The target was the PDZ domain of human PDZ and LIM domain protein 5.

Target sequence: SNYSVSLVGPAPWGFRLQGGKDFNMPLTISSLKDGGKAAQANVRIGDVVLSIDGINAQGMTHLEAQNKIKGCTGSLNMTLQRAS

Starting nanobody binder, numbered sequentially along the chain: EVQLVESGGGLVQPGRSLTLSCAASGFTVSDYTVGWYRQAPGKQRELVAAIYKKNIMYADSVKGRFTISRDNAKNSIYLQMNSLRPEDTALYYCARLLGYSGGIPRYYWGQGTQVTVSS

This is the structural model for those sequences.
Amino acid sequence: SNYSVSLVGPAPWGFRLQGGKDFNMPLTISSLKDGGKAAQANVRIGDVVLSIDGINAQGMTHLEAQNKIKGCTGSLNMTLQRAS
Amino acid sequence: EVQLVESGGGLVQPGRSLTLSCAASGFTVSDYTVGWYRQAPGKQRELVAAIYKKNIMYADSVKGRFTISRDNAKNSIYLQMNSLRPEDTALYYCARLLGYSGGIPRYYWGQGTQVTVSS
Repeated sequence: SNYSVSLVGPAPWGFRLQGGKDFNMPLTISSLKDGGKAAQANVRIGDVVLSIDGINAQGMTHLEAQNKIKGCTGSLNMTLQRAS
Repeated sequence: EVQLVESGGGLVQPGRSLTLSCAASGFTVSDYTVGWYRQAPGKQRELVAAIYKKNIMYADSVKGRFTISRDNAKNSIYLQMNSLRPEDTALYYCARLLGYSGGIPRYYWGQGTQVTVSS
């Protein structure tokens, strides 16, 4: 199922990504920092990132997604699809 | 019929090297996203390295130590593992991405080859 999170800035956000269009793979949460912002917001490893600050993430390369997140300073808003 | 057959696992001492091989049949490895995943006891299966066309991705924990390669003539992929650490101990799987079902990626998996790094 899809859900949304809003992480209050500044970075770090407490997660890492893997995948991207350049790998023909979905962007997914690959790790979480214990006690970090994403973990506290109940983001889970394996969740698919659908959008970053309202921008569809499913067409982004890995680097494009990282750069989009890097550009988010006051807050980071994402929609995600729960893996399980 | 798709098959992925891993080989090359074993018991090695920390700091040593090991090369894993994955022989593919039933598809052309250069046409698909293929890679290596690993699963340690009690942990979720995690990506180690993936290759699609000329693009290569590594897990942060293995960057600079592991190298994925593809030999299209042998229809095979390899994982060169250098500077092995005890935390690299896991069952290593070769995988081919099939696509998605409900946004969740689906894979063909090999049977796995065990790598154990200990003194």

All structures and binding outcomes here were computed, and none was measured.

The first round made the substitution I56→L in the binder's CDR2, and the model expected binding to hold about level. I56 had only grazed target F23, so exchanging it for a similar hydrophobic side chain plausibly put little at stake, although the variant could not be placed reliably on the target. The starting design remained the template, the best design so far.

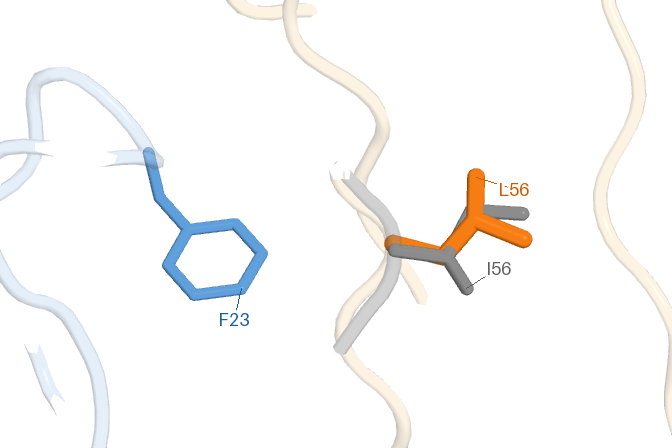
Binder I56→L beside target F23, with the old side chain in gray, the new one in orange and the target in blue. Throughout, dashed lines are the polar contacts of just the one model drawn; only those that persist from model to model count as bonds in the text.

The M57→L variant, also in CDR2, was built from the template and was predicted to be probably the weaker binder. M57 had rested against target Q18, G19, F23 and H62. A branched leucine may have followed that surface less easily than a flexible methionine in this template, but the modelled complex was too uncertain to tell. The substitution was dropped.

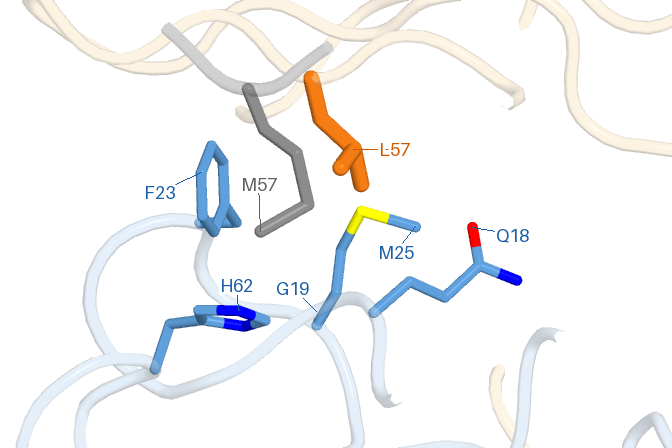
Binder M57→L with target Q18, G19, F23, M25 and H62.

Following Y100→I in CDR3, predicted binding was enhanced. The tyrosine had hydrogen-bonded to the backbone of target N24 and M25 and packed against M25 and P26, whereas isoleucine kept only the P26 contact. These losses did not explain the gain, though the bulky ring may have been awkward to accommodate beside this target loop. The variant became the template.

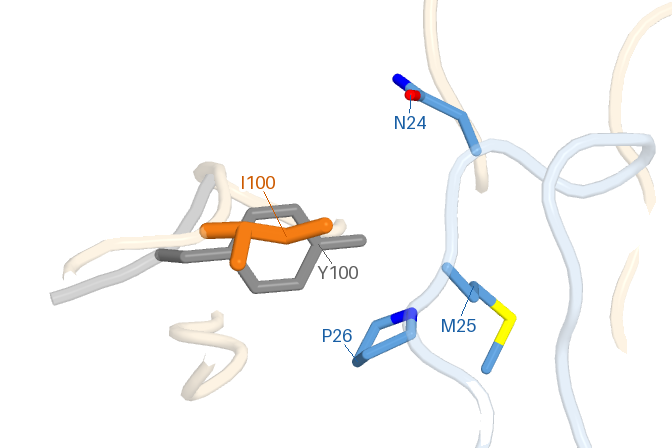
Binder Y100→I with target N24, M25 and P26.

For M57→L on the new template, the model expected binding to stay about the same. Leucine retained target F23 but gave up Q18, G19 and H62, while binder I100 gained contact with target M25, perhaps in compensation. The template kept its methionine.

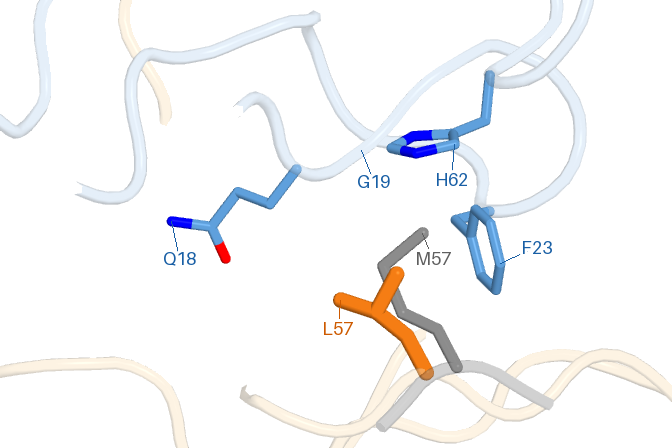
Binder M57→L with target Q18, G19, F23 and H62.

The next variant combined T33→Q, Y52→R, N55→L and I104→Q, and was predicted to be a far weaker binder. In the template, binder T33 and N55 had hydrogen-bonded to the backbone of target F23 and D22, respectively. Binder Y52 had lain against target F23 and N24, and binder I104 against target Q81. The variant had no dependable placement. Leucine could not supply the side-chain hydrogen bond of an asparagine, and the hold on the target loop was plausibly disturbed, but no single substitution could be blamed. All were discarded.

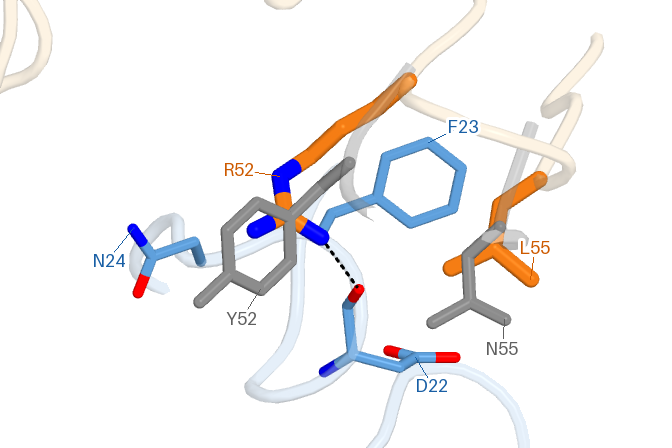
Binder Y52→R and N55→L with target D22, F23 and N24.

Following N55→I, I100→Y, G103→M and P105→M together, predicted binding was sharply reduced. The set removed the binder asparagine that bonded to target D22, restored the less favored tyrosine at 100, and replaced a rigid proline that packed on target P26. It also added bulk at binder G103, which had just brushed target V48 and Q81. Any of these could have contributed, and the model gave no trustworthy complex to inspect. The template was unchanged.

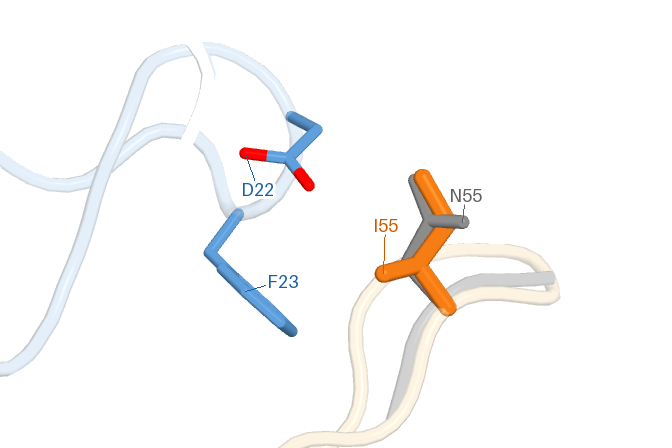
Binder N55→I with target D22, F23 and N24.

For I100→K, the model expected binding to rise. Lysine packed against target P26 just as isoleucine had, so the contacts offered no clear reason. One reading, consistent with tyrosine, isoleucine and lysine alike, was that this position suited a slimmer side chain, with lysine's flexible stem touching the proline while its charged tip stayed in water. K100 was carried forward.

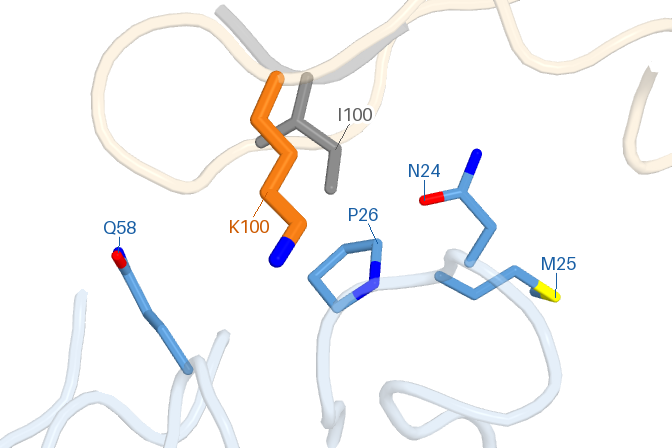
Binder I100→K with target N24, M25, P26 and Q58.

A variant carrying D31→S, V34→M, M57→L and G102→R was built from that template and was predicted to be the stronger binder. Positions 31 and 34, in CDR1, had no stable contact with the target before or after. L57 this time kept target Q18, F23 and H62, losing only G19. R102 gave up glycine's backbone hydrogen bond to target Q81 and only skimmed target P26 and Q58.

Contacts also shifted elsewhere. In the binder's framework, Y37 gained a hydrogen bond to target Q18 and Q44 met target I45. Binder P105 gained packing on target M25 as binder T33 lost it, and binder K100 left target P26. The gain may have reflected a resettling of the interface, but this round alone could not assign credit. All four substitutions entered the template.

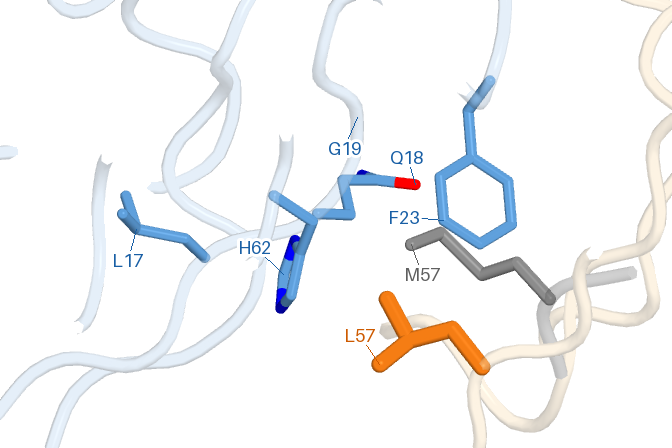
Binder M57→L with target L17, Q18, G19, F23 and H62.

Following R102→N, predicted binding was essentially unaltered. In place of arginine's glancing contacts, N102 recovered the backbone hydrogen bond to target Q81. Binder A50 and K100 gained packing on target F23 and P26, respectively, while binder D60 lost its packing on target R16. Arginine's charge and length therefore seemed dispensable, but with no clear advantage for asparagine, the template kept R102.

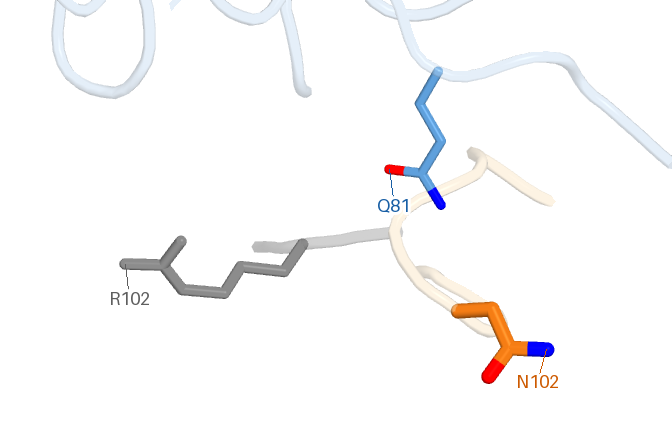
Binder R102→N with target Q81, the old binder overlaid on the new pose.

For I104→Y in CDR3, the model expected binding to fall steeply. I104 had nestled against target V48, Q81 and A83. Tyrosine kept V48 and A83 but lost Q81, and the neighboring binder P105 came away from target M25 and V48. New backbone hydrogen bonds, from binder G99 to target N24 and from binder K100 to target N24 and M25, did not make up the difference. The ring may have been too large to let this part of CDR3 sit as before. I104 was retained.

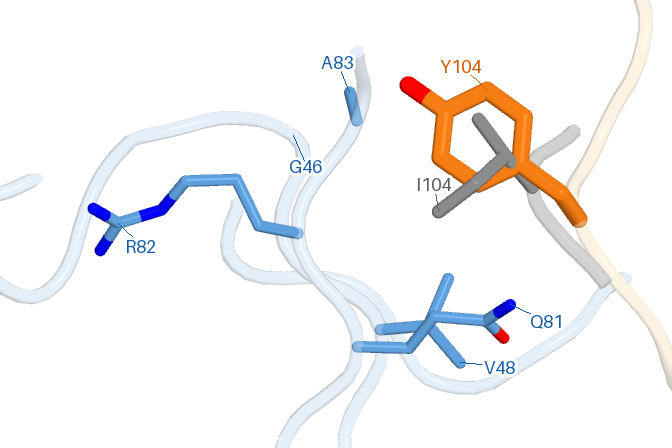
Binder I104→Y with target G46, V48, Q81, R82 and A83.

The I104→W variant, built from the same template, was predicted to be much the weaker binder. The model could not settle on how it met the target, so the fate of the packing on target V48, Q81 and A83 was unknown. The outcome nevertheless fitted the idea that this patch accommodated large aromatic rings poorly. The template stood.

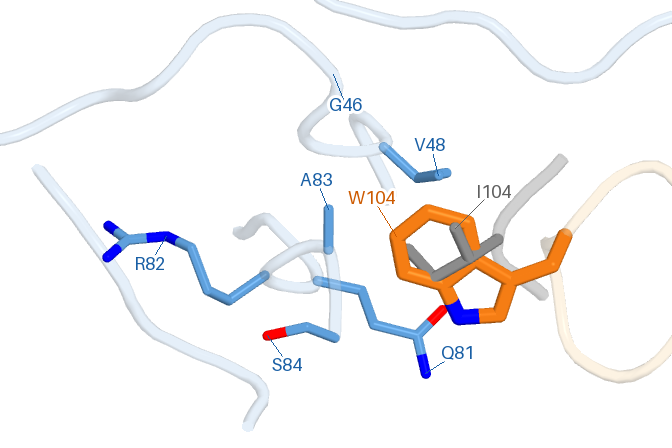
Binder I104→W with target G46, V48, Q81, R82, A83 and S84.

Following R102→P, predicted binding was greatly reduced. Locally little changed, since proline still brushed target Q58. Farther away, binder Y37 and L57 lost their contacts with target Q18, and binder Q44 left target I45. Although binder T33 regained target M25, binder K63 and K100 came near the like charges of target R16 and K21, respectively. Proline restricts the backbone, and it may have reshaped CDR3 enough to shift the whole binder. It was not kept.

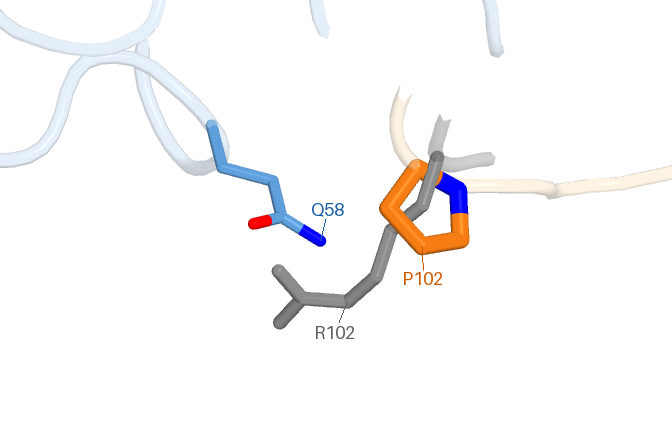
Binder R102→P with target Q58.

For I104→N, the model expected a large fall in binding. Asparagine formed a hydrogen bond to target S84 but gave up isoleucine's packing on target V48, Q81 and A83. Binder P105 lost target P26 and V48, and binder K63 approached the similarly charged target R16. Hydrogen bonds gained by binder S101 and Y107, to target Q58 and Q18 respectively, did not compensate. Taken with the aromatic substitutions, this suggested that position 104 needed both hydrophobicity and moderate size. Isoleucine stayed.

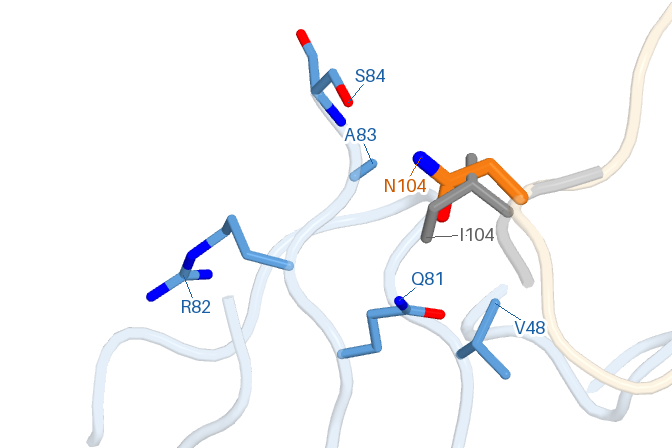
Binder I104→N with target V48, Q81, R82, A83 and S84.

The R102→G variant returned that position to its starting residue and was predicted to be the weaker binder. Arginine's light contacts disappeared, and glycine did not recover its earlier bond to target Q81. Binder Y107 gained a hydrogen bond to target Q18, but binder D60 and P105 lost packing on target R16 and V48, respectively. This reversal isolated one of the four substitutions adopted together and suggested that G102→R had contributed. Since asparagine served about as well as arginine, while glycine and proline did not, backbone behavior probably mattered more here than direct contact. R102 was retained.

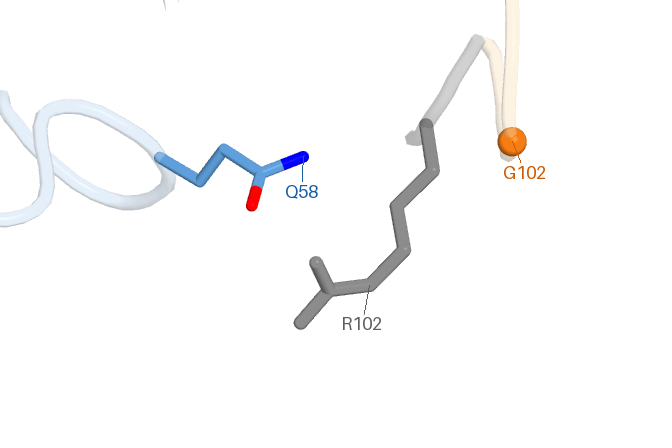
Binder R102→G with target Q58.

The best design overall was the template established in the eighth round, carrying D31→S, V34→M, M57→L, Y100→K and G102→R. It was predicted to bind far better than the starting nanobody, and its interface was modelled with moderate confidence.

Final sequence: EVQLVESGGGLVQPGRSLTLSCAASGFTVSSYTMGWYRQAPGKQRELVAAIYKKNILYADSVKGRFTISRDNAKNSIYLQMNSLRPEDTALYYCARLLGKSRGIPRYYWGQGTQVTVSS

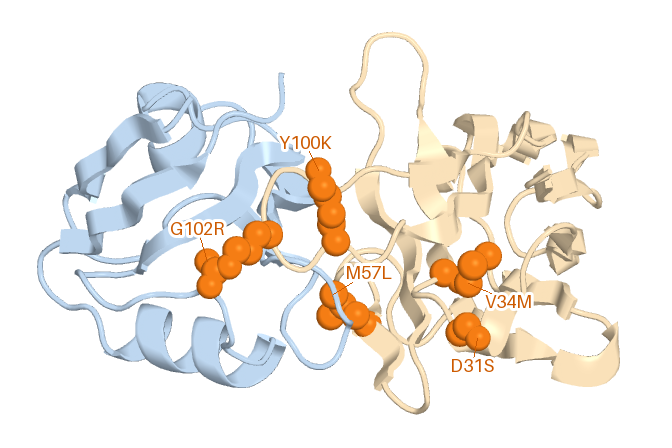
The whole final complex, with the target in pale blue, the binder in pale orange and the side chains that differ from the start as orange spheres.

The predictions favored a binder that held the target's D22–P26 loop together with the nearby strands. On the loop, the small polar binder residues T33 and N55 bonded to the target backbone, while aromatic Y52 and Y107 and aliphatic L57 and L97 packed around target F23, N24 and M25. From the binder's framework, Y37 offered a hydrogen-bonding ring and L47 a hydrophobic surface to target Q18, Q44 lay against target I45, and acidic D60 formed a salt bridge with target R16. Most of these positions were never varied alone, so their preferences were inferred from the modelled contacts.

The clearest preferences lay in the binder's CDR3. The predictions favored a medium-sized aliphatic side chain at 104, against target V48, Q81 and A83, with the adjacent P105 seated on target M25, P26 and V48. They preferred lysine to isoleucine or tyrosine at 100, and accepted arginine or asparagine at 102. They disfavored large aromatics or a small polar residue at 104, proline or glycine at 102, and the simultaneous replacement of several residues that held the target loop. Added hydrogen bonds did not rescue predicted binding once the packing of binder I104 and P105 was disturbed.